# Designing a minibinder for a Photorhabdus RNase A-like protein

The target is an RNase A-like domain-containing protein from Photorhabdus.

Target sequence: MRARLSNISRASTFYSQDVAEKVISKAIRENQTRIITLVKHLPKEKSFTIDYISNTPIGFGVTKGSQSIEELYKARVVFLTSEYNGQPYYILTAYPKFN

Starting binder: EFRPLYIEIVDDDTVRIYYRDDNGDIIILRLELDGDTLTATVVVYEKDGFSPDTTTPLPLPEVDDDDDDDNPYAALFRFTGNNPVLFFALERDR

This is the structural model for those sequences.
């Protein structure tokens, strides 16, 4: 199909909303200085990411062609430089990363 | 609260994520990616019946990371009535 660019190869999700929120909070706490620096230097309405690695699984995913679900330990949090709730950024989304 | 049970890649452009809620209902989130357009369709299998499907376009944030060996479309999805918020990612071949 000439119009399709979406050859999905992997998909993932956190174990729960609670886990996702805890991961996001920890990522922010561990990276406060880097986040502040990025927000100061990036234009408004620009995305950036912060990675976090947990000691325990935070989600799971699947790779095309694999028969088994893979437990995941890494996360990427996606931020947007925009004024929101008194902060110069907000969270667009987050997801578990593959190892 | 939804607890994910399973995730599968159905074909080149479709993923399903299966959840169970507190009532024992099965909820299927079908994610379809067509070019840069992501849609989510929610099907709820209630213990006494079937609820109508709901399809929602999802925003696809641009992720600006120059060092990358993945290329995800990542989104969050919020059900009608403000709960729950679901977090997932779909990655495609380079």
């Amino acid at each position: 199909m000439r119009a399709r660019l979406s050859n999905i190869s992997r998909a993932s999700t956190f174990y729960s909303q609670d886990v996702a929120e805890k991961v996001i909070s920890k990522a922010i706490r561990e990276n406060q200085t880097r986040i502040i620096t990025l927000v100061k230097h990036l234009p408004k309405e620009k995305s950036f990411t912060i990675d976090y690695i947990s000691n325990t699984p935070i989600g799971f995913g699947v790779t095309k062609g694999s028969q088994s679900i893979e437990e995941l330990y890494k996360a990427r949090v996606v931020f947007l430089t925009s004024e929101y709730n008194g902060q110069p950024y907000y969270i667009l989304t987050a997801y578990p990363k593959f190892n | 609260e939804f607890r994910p049970l399973y995730i599968e890649i159905v074909d080149d452009d479709t993923v399903r994520i299966y959840y169970r809620d507190d009532n024992g209902d099965i909820i299927i989130l079908r994610l379809e990616l067509d070019g840069d357009t992501l849609t989510a369709t929610v099907v709820v299998y209630e213990k006494d019946g079937f609820s109508p499907d709901t399809t929602t376009p999802l925003p696809l944030p641009e992720v600006d990371d120059d060092d990358d060996d993945d290329n995800p479309y990542a989104a969050l999805f919020r059900f009608t009535g403000n709960n729950p918020v679901l977090f997932f990612a779909l990655e495609r071949d380079r």

All structures and binding effects here are computed, and only experiments could confirm them.

## The binder's strands and acidic loop

Applied to the starting binder, I7N, D65Y and L90W are predicted to strongly disfavor binding. Binder I7 sits against target A11, S12, F60, G61 and V62, a largely nonpolar patch that probably suits asparagine poorly. Binder D65 also gives up its salt bridge to target R76, and the peripheral L90 becomes bulkier. No reliable complex emerges, so the blame cannot be assigned.

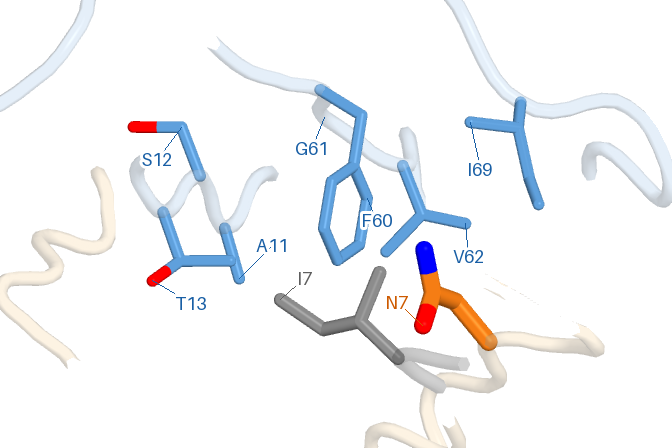
Binder I7N near target A11, F60 and V62, with the old side chain gray, the new one orange and the target blue. Only one of the repeated predictions is pictured each time, with dashes for its possible hydrogen bonds; a bond that most other predictions lack is treated as absent in the text.

The next design evaluates R92V, and it is predicted to bind about as tightly as the parent sequence. In binder strand 6, arginine hydrogen-bonds to the backbone of target L5 and touches N7, while valine rests against target S6. Those arginine contacts appear dispensable.

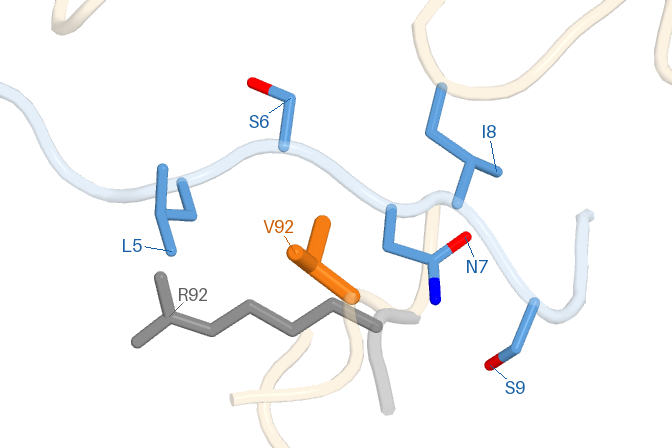
Binder R92V beside target L5, S6 and N7.

As a result of I17Q and A75T, predicted affinity falls sharply. In the parent sequence, binder I17 touches target T13, and A75 makes a backbone hydrogen bond with target T93. The new binder cannot be placed with confidence. Added polarity at 17 or crowding at 75 could be responsible.

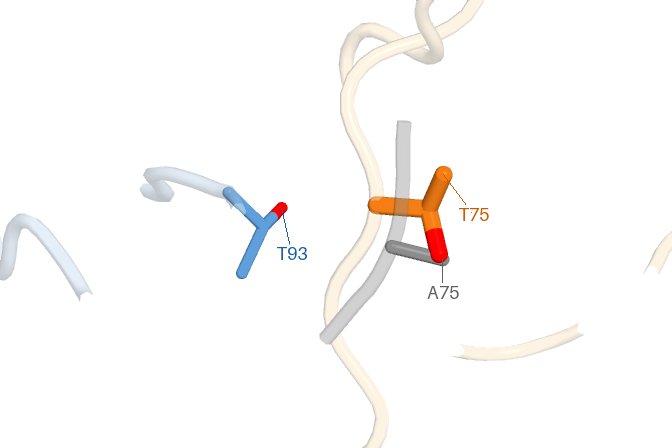
Binder A75T beside target T93.

Were the binder to take on D65S and D70G, the expected result would be little change in binding. Both aspartates, in a loop and strand 5 respectively, form salt bridges with target R76, and neither replacement keeps a stable contact. Such bridges may be worth little when water competes for the charges.

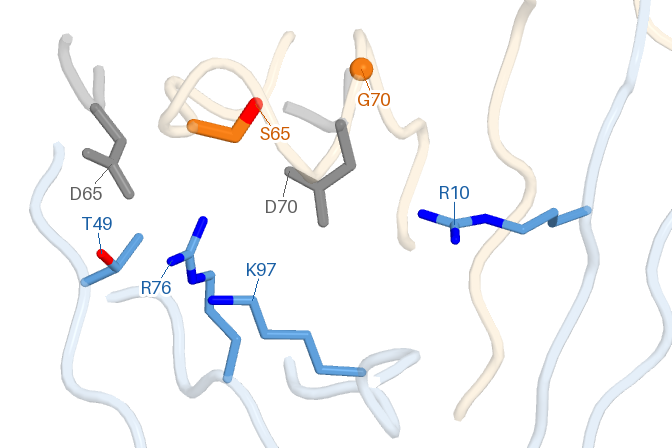
Binder D65S and D70G with target R10, T49, R76 and K97.

Together, D13G, D34N and F88Q strongly disfavor binding in the model. Binder D13 and D34 only graze the region around target S6, and F88 only brushes target S12, T13, A94 and Y95. These light contacts don't explain why no dependable complex forms, though a disturbed binder fold might.

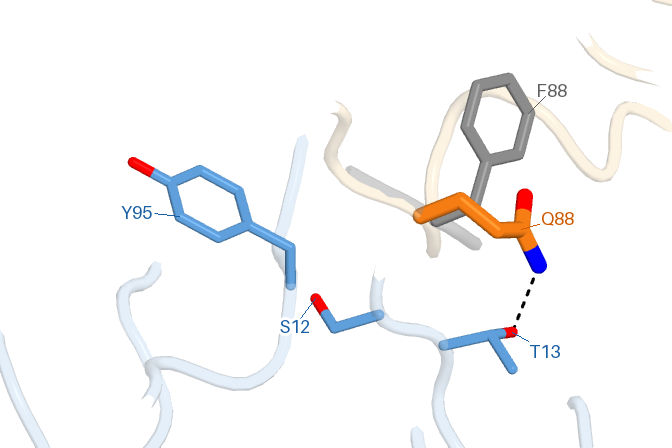
Binder F88Q near target S12, T13 and Y95.

## The N-terminal strand and the face around target F14

With P4A and A74P, the design is a tighter predicted binder than the parent sequence. Binder A4, in strand 1, stays against target Y15 and F60 and gains a backbone hydrogen bond to Y15, plausibly because alanine has the amide hydrogen that proline lacks. Binder P74 adds target T93 to its Y95 contact, and E1 now reaches target S16 and D18. Either change could be responsible, and both carry forward.

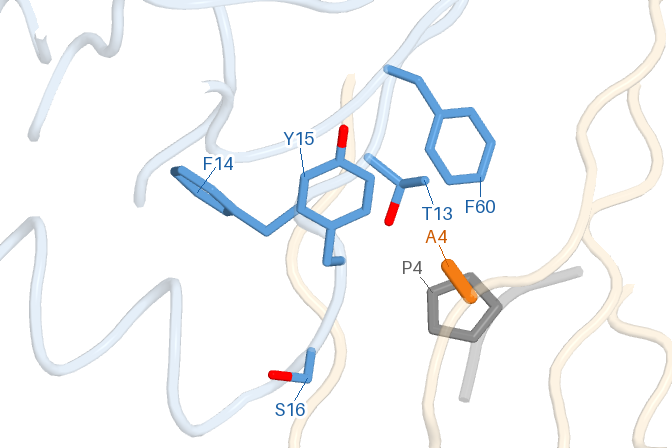
Binder P4A near target T13, Y15 and F60.

As a result of F87Y, computed affinity increases. The ring, in binder strand 6, still lies against target F14, A20, I24 and T93, although contact with A94 and a backbone bond to F14 drop out. Its new hydroxyl can hydrogen-bond to target E21, which likely explains the gain: tyrosine suits a greasy site with a polar rim. Y87 joins the parent sequence.

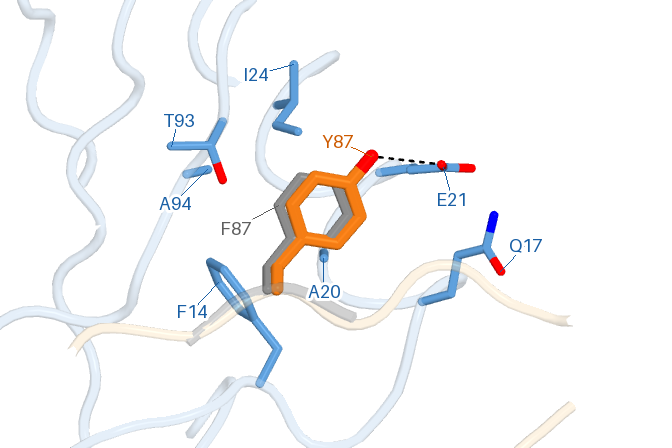
Binder F87Y among target F14, A20, E21 and I24.

Introducing E1K and I7L would bring a predicted loss of binding. Binder K1 forms a salt bridge with target D18, removing a like-charge pairing, but loses glutamate's hydrogen bonds to target S16 and D18. Binder L7 trades target G61 for T13, and Y87 loses its bond to target E21. Better charge matching does not guarantee a better design.

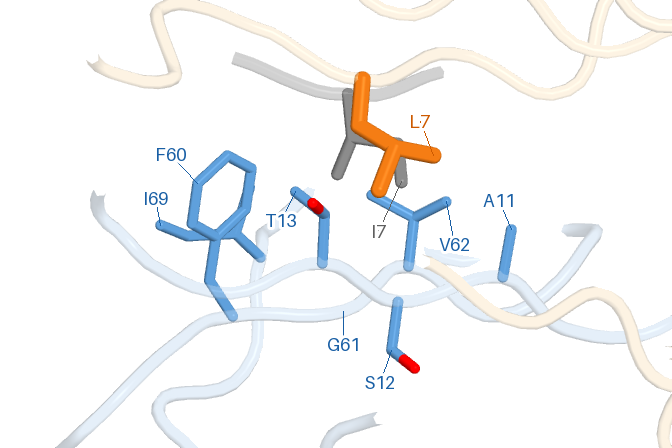
Binder I7L near target T13, G61 and V62.

Applied alone to the parent sequence, I7M is predicted to be binding-neutral. Methionine covers the same target patch as isoleucine and also reaches T13. A flexible nonpolar chain seems to serve equally well, and the parent sequence keeps I7.

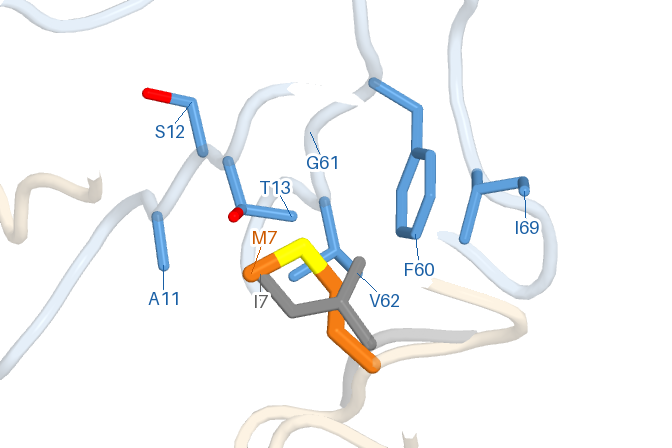
Binder I7M near target A11, T13, F60 and V62.

## Around target R10

The change under evaluation is E91Q, and the design is a looser predicted binder than the parent sequence. In binder strand 6, glutamine keeps the backbone pairing with target S9 and R10 but cannot form the salt bridge to R10. Since the side chains are similar in size, charge is the likely cause, although binder Y87 also loses contact with target E21.

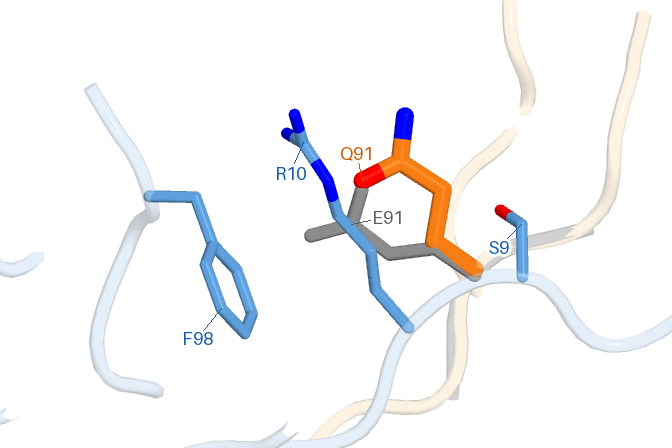
Binder E91Q beside target S9, R10 and F98.

With D70T and L90Y, expected affinity drops steeply. Binder D70, which only skims target R10 in this parent sequence, becomes a threonine with no lasting contact. Binder Y90 presses more closely than leucine against target I8 and A11, while hydrogen bonds from binder L33 to target S6 and Y87 to target E21 vanish. Since D70G was tolerated alongside D65S, and L90W also appeared in a much weaker design, I suspect the bulk at 90.

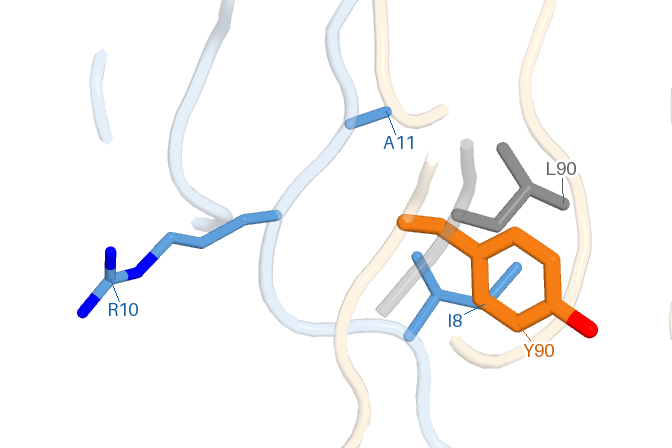
Binder L90Y near target I8, R10 and A11.

Were the binder to adopt I7M, D70Y and N71E, the modelled result would be improved binding. Binder M7 keeps isoleucine's contacts. In strand 5, Y70 lies against target R10, and E71 makes a salt bridge with target R4 where asparagine had no steady partner. Binder D67 also pairs with target R10.

Aromatic rings and carboxylates are both good partners for arginine. Because I7M was neutral alone, the gain probably comes from 70, 71 or both. All three changes carry forward.

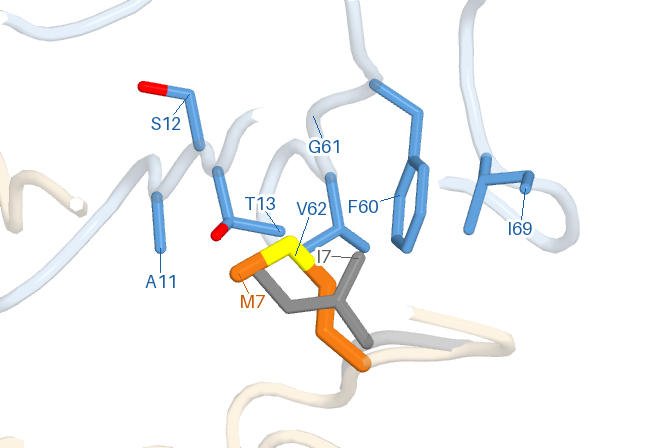
Binder I7M near target A11, F60, G61 and V62.

## The target's helical face and the ends of the binder

Applied to the parent sequence, L76F and Y87K are predicted to disfavor binding heavily. Binder F76 touches target T93 as leucine does. Binder K87 keeps the backbone bond to target T13 but loses all of tyrosine's contacts with target F14, A20, E21, I24 and T93, and the binder shifts position. Lysine might look like a match for target E21, but it appears unable to replace the ring.

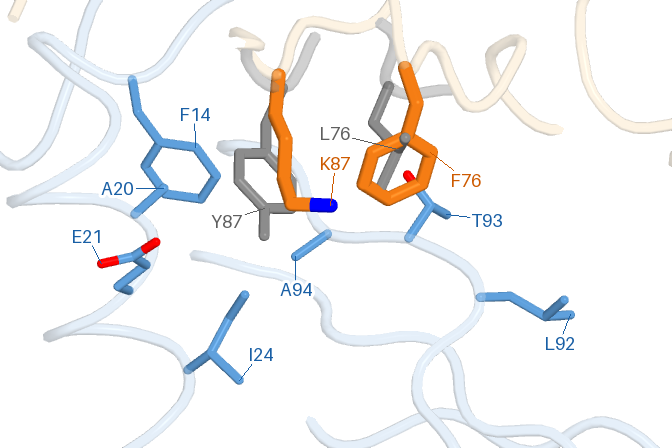
Binder Y87K and L76F with target F14, E21, I24 and T93.

The design carrying D13Y, I17L and Y87M is a far looser predicted binder than the parent sequence. Binder Y13 gains contact with target N7, while L17 loses target T13. Binder M87 lies along target S16 and Q17, vacating tyrosine's site. That empty site is a plausible cause, though the other changes may contribute.

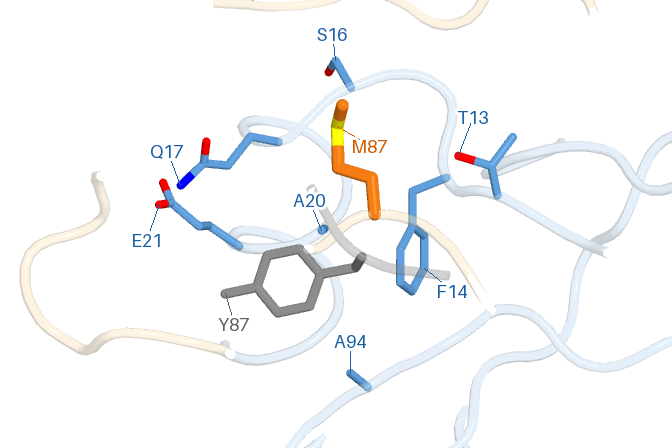
Binder Y87M near target F14, S16, Q17 and E21.

As a result of E1D and Y87F, computed affinity decreases greatly. The shorter binder D1 keeps its bond to the backbone of target D18 but no longer reaches S16. Binder F87 stays against target F14, A20 and I24 but cannot bond to E21. This agrees with the earlier preference for tyrosine, though E1D may share the cost.

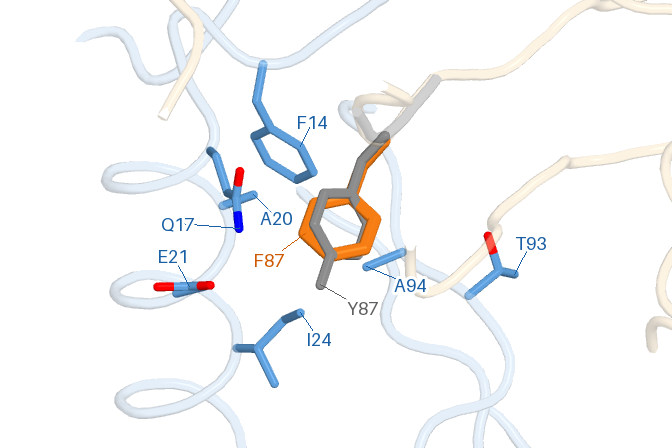
Binder Y87F among target F14, A20, E21 and I24.

Taking on A75M and D93E would mean a predicted loss of binding. Binder M75 keeps the backbone bond to target T93 and gains nothing from its size. At the end of strand 6, binder E93 still bonds with target S9 but loses aspartate's backbone pairing with target N7, which may loosen that end.

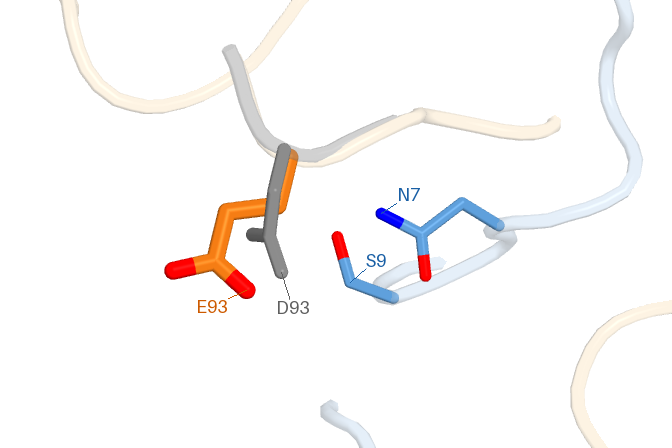
Binder D93E beside target N7 and S9.

Combined, P61E, L76F and D93L disfavor binding in the model. In a binder loop, E61 keeps target L92 but swaps V78 for T93, and F76 has only glancing contact with target T93. Binder L93 loses the pairing with target N7, and Y87 loses target E21. Both replacements of D93 lose that pairing in weaker designs, which is suggestive, but neither is tested alone.

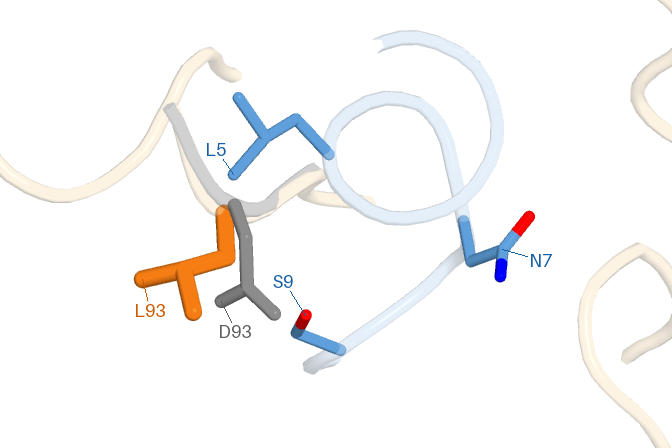
Binder D93L beside target L5, N7 and S9.

## What this target wants

The best design carries P4A, I7M, D70Y, N71E, A74P and F87Y. It is predicted to bind far better than the start, with a confidently modelled interface.

Final binder: EFRALYMEIVDDDTVRIYYRDDNGDIIILRLELDGDTLTATVVVYEKDGFSPDTTTPLPLPEVDDDDDDYEPYPALFRFTGNNPVLYFALERDR

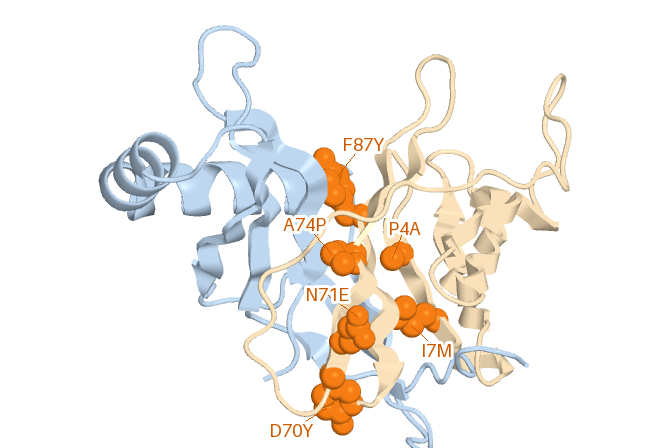
The final complex, with the target pale blue, the binder pale orange and the changed side chains as orange spheres.

The predictions favor a binder whose strand 6 pairs backbone to backbone along target N7 to S12. The clearest side-chain preferences, each supported by a single change, are tyrosine at binder 87, to cover target F14, A20 and I24 while bonding to E21, and glutamate at 91, facing target R10. Binder 7 takes isoleucine or methionine against the patch around target F60 and V62.

Combined changes also support alanine at binder 4 with proline at 74, and tyrosine at 70 with glutamate at 71 near target R10 and R4. Binder R92 and the salt bridges to target R76 look expendable.

Avoid removing the charge at binder 91. With less certainty, the predictions also argue against losing the ring at 87, polar residues at 7, large aromatics at 90, anything bigger than alanine at 75, and replacing E1, I17 or D93.